Mutating a nanobody at its interface with ClpS

The nanobody in this study covers a largely helical surface of ClpS, the ATP-dependent Clp protease adapter protein, from the Rhizobium/Agrobacterium group. The helices and their neighboring loops present a patch of hydrophobic side chains, with several charged residues nearby. All structures and effects described here are computed, so each outcome reflects a prediction and not a laboratory measurement.

The target sequence is: MPQKVIVGQPKVKTRPKLEQPRLYKVILTNDDYTPREFVTIVLKAVFRMSEETGNRVMMTAHRFGSAVVVVCTKDIAETKSTEANDLAKEAGFPLLFTIEPEE

The starting nanobody sequence is: DVQLVESGGGLVQPGGSLRLSCAASGFTFSSAIMGWFRQAPGKEREFIGAIIPRTGRTYYEVSEKGRFTISRDNSKNTLYLQMNSLRPEDTAVYYCAAFARPSGQSSSLYWGQGTLVTVSS

Residues are numbered sequentially along each chain, without an antibody numbering scheme. The nanobody meets ClpS with its three complementarity-determining loops, CDR1, CDR2 and CDR3, and with part of its framework. Each mutant is made from, and compared with, the best design so far, called the baseline.

Relative to the starting design, a mutant with valine in place of Ile52 is predicted to bind better. This CDR2 residue rests against the target's Leu87 both before and after the mutation. Valine keeps the branched, hydrophobic character of isoleucine with one carbon fewer. It may fit the space more comfortably, although the unchanged contact does not explain the gain. Val52 enters the baseline.

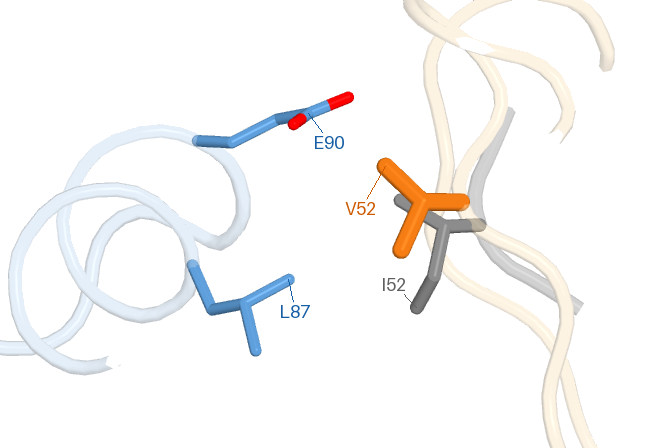
Valine in place of Ile52 is shown near the target's Leu87 and Glu90, with the old side chain gray, the new one orange and the target's residues blue. The close-ups each come from a single predicted structure, whose polar contacts are dashed; a bond that most other predictions lack is treated as absent in the text.

The mutant with glycine in place of Ser107, in CDR3, is predicted to have lower affinity. Serine forms a hydrogen bond to the backbone of the target's Ala91 and lies against its Gly92 and Phe93. Glycine instead makes a hydrogen bond between its own backbone and that of Gly92, while the nanobody's Ile33 gains contact with the target's Phe38. These additions apparently do not make up for the serine hydroxyl and its close fit. Ser107 stays.

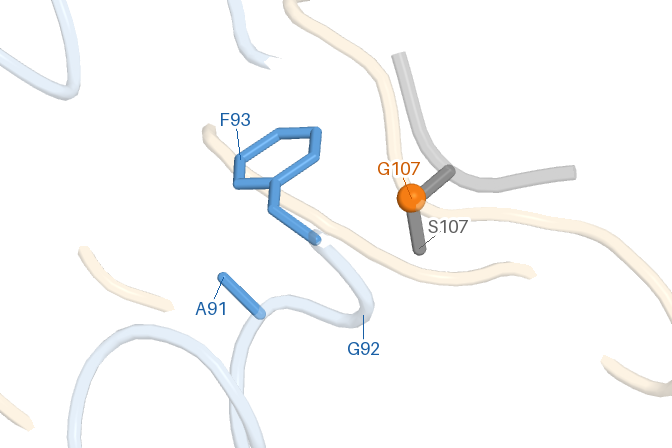
Glycine in place of Ser107 is shown with the target's Ala91, Gly92 and Phe93.

If lysine is put in place of Arg57 and proline in place of Ser106, the nanobody is expected to bind better. In CDR2, lysine keeps the salt bridge that arginine makes with the target's Glu83. In CDR3, Ser106 has no lasting contact, whereas proline just grazes the target's Tyr33. Proline restricts the backbone and might steady the loop, but the two mutations arrive together and neither can be credited alone. Both are carried forward.

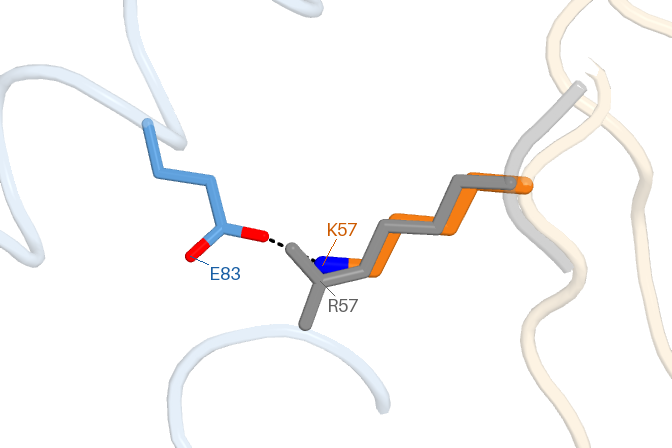
Lysine in place of Arg57 is shown with the target's Glu83.

Relative to the baseline, a mutant with proline in place of Ser103 is predicted to bind about the same. Neither residue makes a consistent contact with ClpS from this CDR3 position. The loop seems to tolerate a more rigid residue here without profiting from it, and the baseline keeps serine.

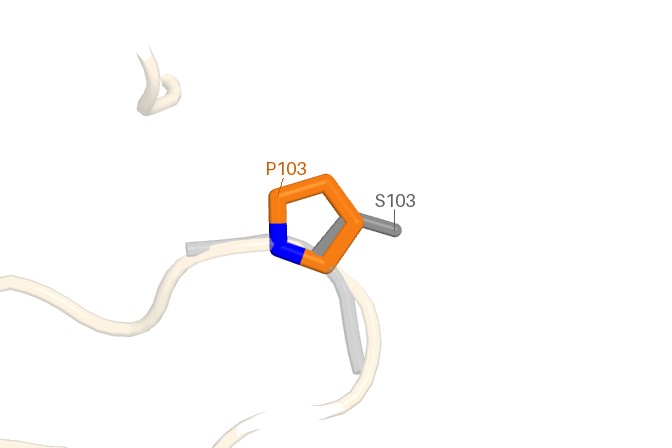
Proline in place of Ser103 is shown, with no target residue near enough to draw.

Alanine in place of Phe99, in CDR3, is computed to lower affinity. The phenylalanine ring lies against the target's Glu37, Phe38, Ile41 and Phe93. Alanine still reaches Phe38 and Phe93 but loses the others, so it probably leaves a mostly hydrophobic site underfilled. Elsewhere, the nanobody's Ile33 and Phe47 gain contacts with the target's Leu87 and Lys44, respectively, and the nanobody's Lys65 comes near the target's Arg48, a potentially repulsive pairing. Phe99 is retained.

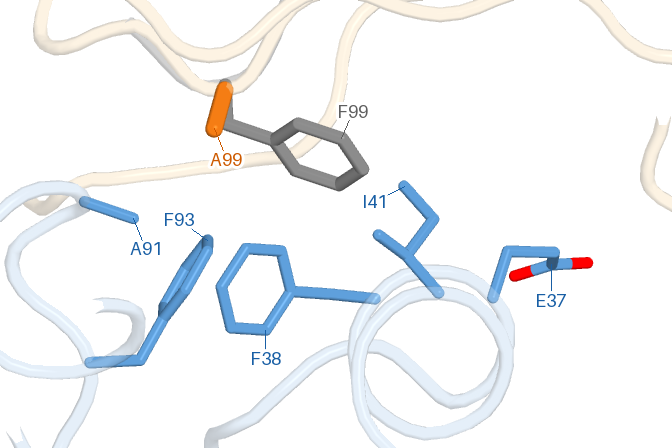
Alanine in place of Phe99 is shown with the target's Glu37, Phe38, Ile41, Ala91 and Phe93.

If tyrosine is put in place of Lys57, the nanobody is expected to bind far worse. Lysine pairs its positive charge with the target's Glu83, whereas tyrosine finds no stable partner on ClpS. Arginine and lysine are both flexible and basic, and a rigid, neutral ring may suit this acidic neighborhood poorly. The comparison does not separate the loss of charge from the change in shape. Lys57 remains in the baseline.

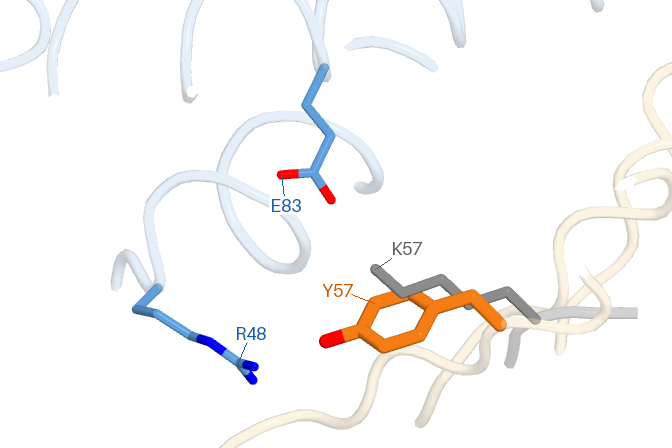
Tyrosine in place of Lys57 is shown with the target's Arg48 and Glu83.

Compared with the baseline, a mutant with isoleucine in place of Val52 and phenylalanine in place of Ser107 is predicted to bind far worse. In the baseline, Val52 lightly brushes the target's Leu87 and Glu90. Ser107 makes hydrogen bonds with the target's Tyr33 and Ala91 and fits against its Gly92 and Phe93. The mutant cannot be placed reliably on ClpS, so its contacts are unknown. Isoleucine is already the less favored residue at position 52, and a large ring at 107 plausibly crowds the target's backbone, but their shares of the loss are uncertain. Neither mutation is kept.

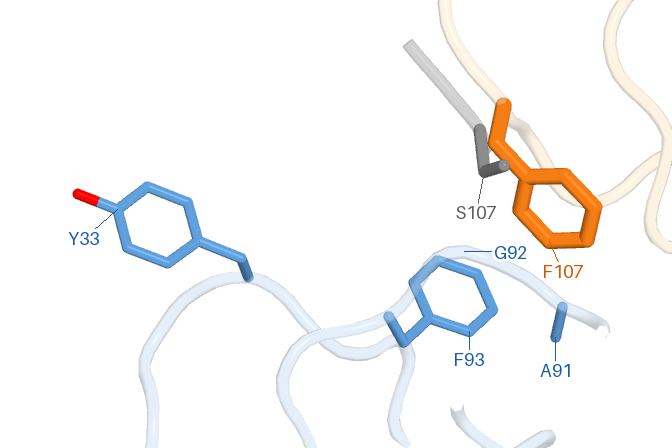
Phenylalanine in place of Ser107 is shown with the target's Tyr33, Ala91, Gly92 and Phe93.

The mutant with tryptophan in place of Phe99 is computed to have much lower affinity. Phenylalanine spans the space between the target's helical Glu37, Phe38 and Ile41 and its loop residue Phe93. With tryptophan, no dependable arrangement of the complex emerges. Aromatic character alone is evidently insufficient, and the larger double ring may exceed the room available. The baseline is unchanged.

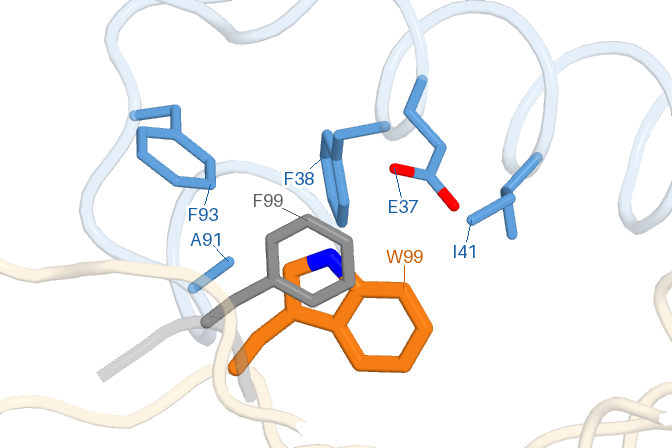
Tryptophan in place of Phe99 is shown with the target's Glu37, Phe38, Ile41, Ala91 and Phe93.

With glycine in place of Phe99 and valine in place of Leu109, the nanobody is expected to bind far worse. These CDR3 residues cover adjoining ground in the baseline, where Leu109 lies against the target's Pro35 and shares the target's Glu37 with Phe99. Both mutations remove hydrophobic bulk, which could hollow out this part of the interface. The modelled complex is too uncertain to confirm that, and the effect cannot be divided between the two. Both original residues stay.

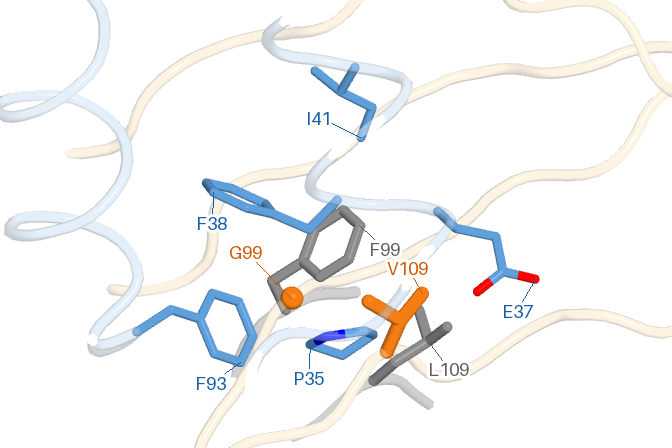
Glycine in place of Phe99 and valine in place of Leu109 are shown with the target's Pro35, Glu37, Phe38, Ile41 and Phe93.

Relative to the baseline, a mutant with isoleucine in place of Pro53, in CDR2, is predicted to bind better. Proline only skims the target's Glu90, and isoleucine has no persistent contact of its own. Its neighbors change, however: Val52 now rests against that glutamate and Arg54 forms a salt bridge with it, while Ile33 of CDR1 meets the target's Leu87. Removing proline may let CDR2 settle more favorably on the helix. The salt bridge from the nanobody's Lys57 to the target's Glu83 is lost, which suggests that its loss alone does not account for the earlier tyrosine result. Ile53 joins the baseline.

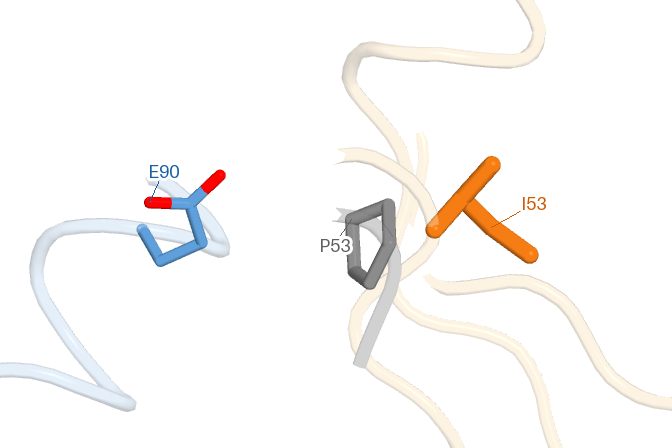
Isoleucine in place of Pro53 is shown with the target's Glu90.

The mutant with proline in place of Ser103 and serine in place of Gln105 is predicted to have roughly unchanged affinity. Neither CDR3 position holds a regular contact with ClpS before or after mutation. The result agrees with that for proline alone at 103 and suggests that these side chains contribute little to the interface. Neither mutation is adopted.

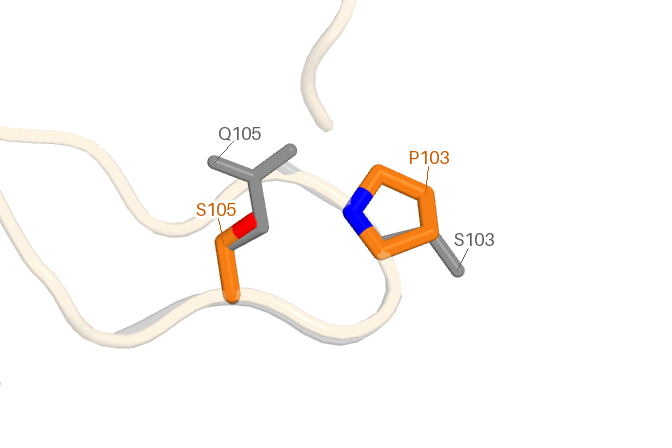
Proline in place of Ser103 and serine in place of Gln105 are shown, with no target residue near enough to draw.

If tryptophan is put in place of Ser107, the nanobody is expected to bind far worse. Serine tucks against the target's Gly92 and Phe93 while hydrogen bonding to the backbone of its Ala91. The tryptophan mutant has no trustworthy binding geometry. A reasonable inference is that CDR3 passes too close to the target here to admit a bulky side chain, consistent with the double mutant that carries phenylalanine at this position. Serine is kept.

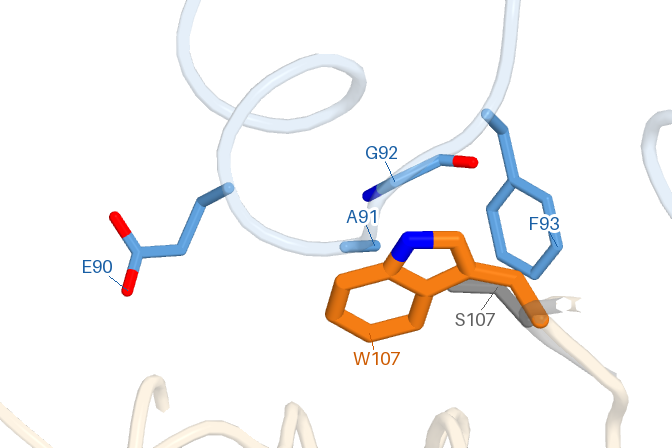
Tryptophan in place of Ser107 is shown with the target's Glu90, Ala91, Gly92 and Phe93, the mutant being laid onto the baseline's pose.

Against the baseline, a mutant with histidine in place of Phe99 is predicted to bind far worse. Phenylalanine at this stage touches the target's Pro35 as well as its Glu37, Phe38, Ile41 and Phe93. No contacts can be assigned to histidine because the nanobody's position becomes uncertain. Its ring is smaller and more polar, and it probably gains less from burial among these largely nonpolar neighbors. The baseline keeps Phe99.

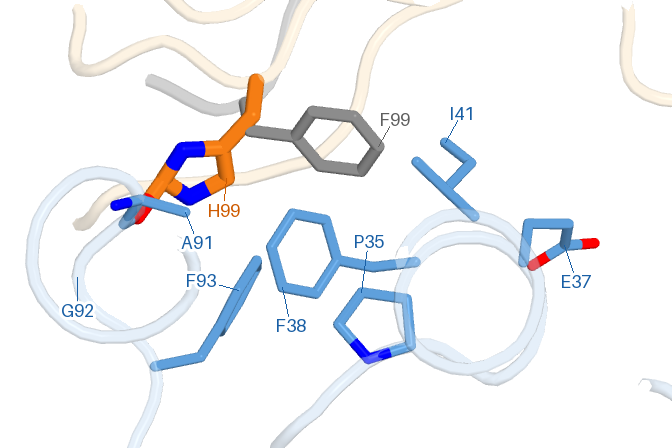
Histidine in place of Phe99 is shown with target residues including Pro35, Glu37, Phe38, Ile41 and Phe93.

The mutant with arginine in place of Phe99 and methionine in place of Ser108 is computed to have much lower affinity. In the baseline, Phe99 fills its hydrophobic site, while Ser108, also in CDR3, makes only glancing contact with the target's Phe93. The mutant yields no convincing complex. Burying a charge where the ring sits is a likely cause, given the other results at position 99, but a contribution from methionine cannot be excluded. Both mutations are dropped.

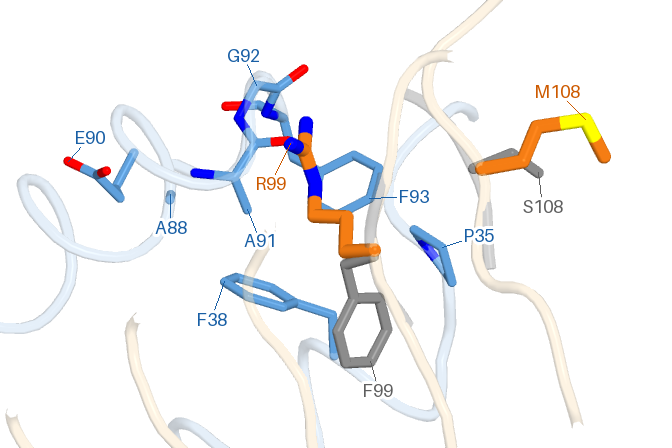
Arginine in place of Phe99 and methionine in place of Ser108 are laid onto the baseline's pose, with target residues including Pro35, Phe38, Ala91 and Phe93.

If glycine is put in place of Ser107 in the present baseline, the nanobody is expected to bind far worse. The hydrogen bond to the target's Ala91 disappears, and glycine has only faint contact with that residue and the adjacent Gly92 and Phe93. The nanobody's Lys57 regains its salt bridge with the target's Glu83, and the nanobody's Arg101 meets the target's Gly92, but these apparently do not compensate. Glycine is thus disfavored in two backgrounds, suggesting that small size is not enough here. Ser107 stays.

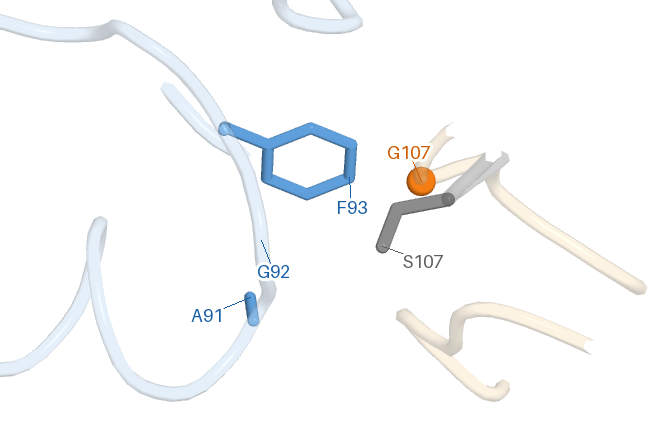
Glycine in place of Ser107 is shown beside the target's Ala91, Gly92 and Phe93.

Relative to the baseline, a mutant with arginine in place of Ser108 is predicted to bind about equally well. Both side chains merely brush the target's Phe93, so the longer one presumably finds room at the edge of the interface. The nanobody's Lys57 pairs with the target's Glu83, and the nanobody's Arg101 gains a hydrogen bond to the backbone of the target's Glu90. These added contacts bring no clear predicted benefit, and the mutation is not carried forward.

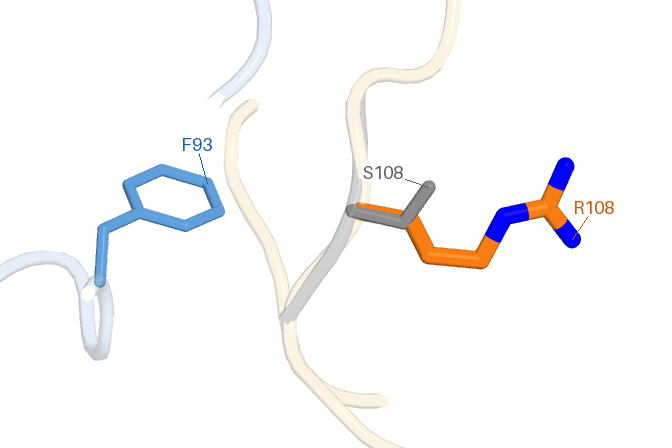
Arginine in place of Ser108 is shown with the target's Phe93.

The best design overall has valine in place of Ile52, isoleucine in place of Pro53, lysine in place of Arg57 and proline in place of Ser106. It is predicted to bind far better than the starting nanobody, and its interface is modelled with confidence.

Its sequence is: DVQLVESGGGLVQPGGSLRLSCAASGFTFSSAIMGWFRQAPGKEREFIGAIVIRTGKTYYEVSEKGRFTISRDNSKNTLYLQMNSLRPEDTAVYYCAAFARPSGQPSSLYWGQGTLVTVSS

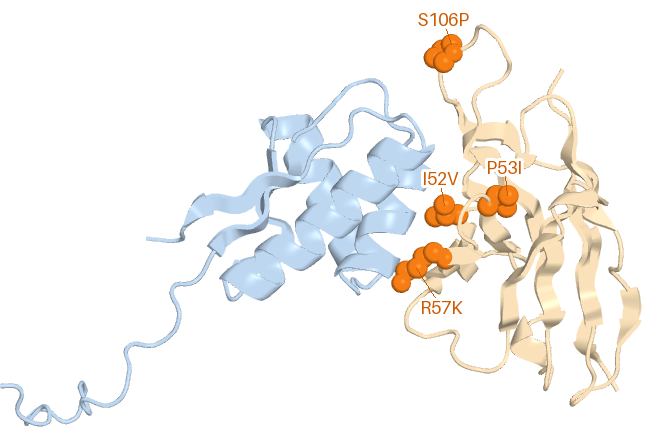
The whole final complex is shown with ClpS pale blue, the nanobody pale orange and the side chains that differ from the start as orange spheres.

On this surface of ClpS, the predictions favor a binder anchored by two CDR3 residues. Position 99 calls for phenylalanine against the target's Phe38, Ile41 and Phe93, and the smaller, larger and more polar replacements tried all fare worse. Position 107 calls for serine, which is small enough to approach the target's backbone and able to hydrogen bond with it at Ala91. Glycine and bulky aromatic residues are best avoided there. The mutations tried at the binder's positions 103, 105 and 108 make little difference when these anchors are intact.

In CDR2, the predictions favor valine at 52 and isoleucine over proline at 53, with Arg54 paired to the target's Glu90. They prefer a flexible basic residue to tyrosine at 57, even though its salt bridge comes and goes, and they support lysine over arginine only together with Pro106. The modelled interface is completed by residues not varied here. These include the binder's Phe37, Phe47 and Ala50 around the target's Ile41, the binder's Ile33 and Tyr59 against the target's Leu87, and the binder's Glu61 paired with the target's Lys44. Overall, the predictions favor side chains closely matched in size to the hydrophobic patch and its neighboring backbone, and extra salt bridges do not appear to substitute for that fit.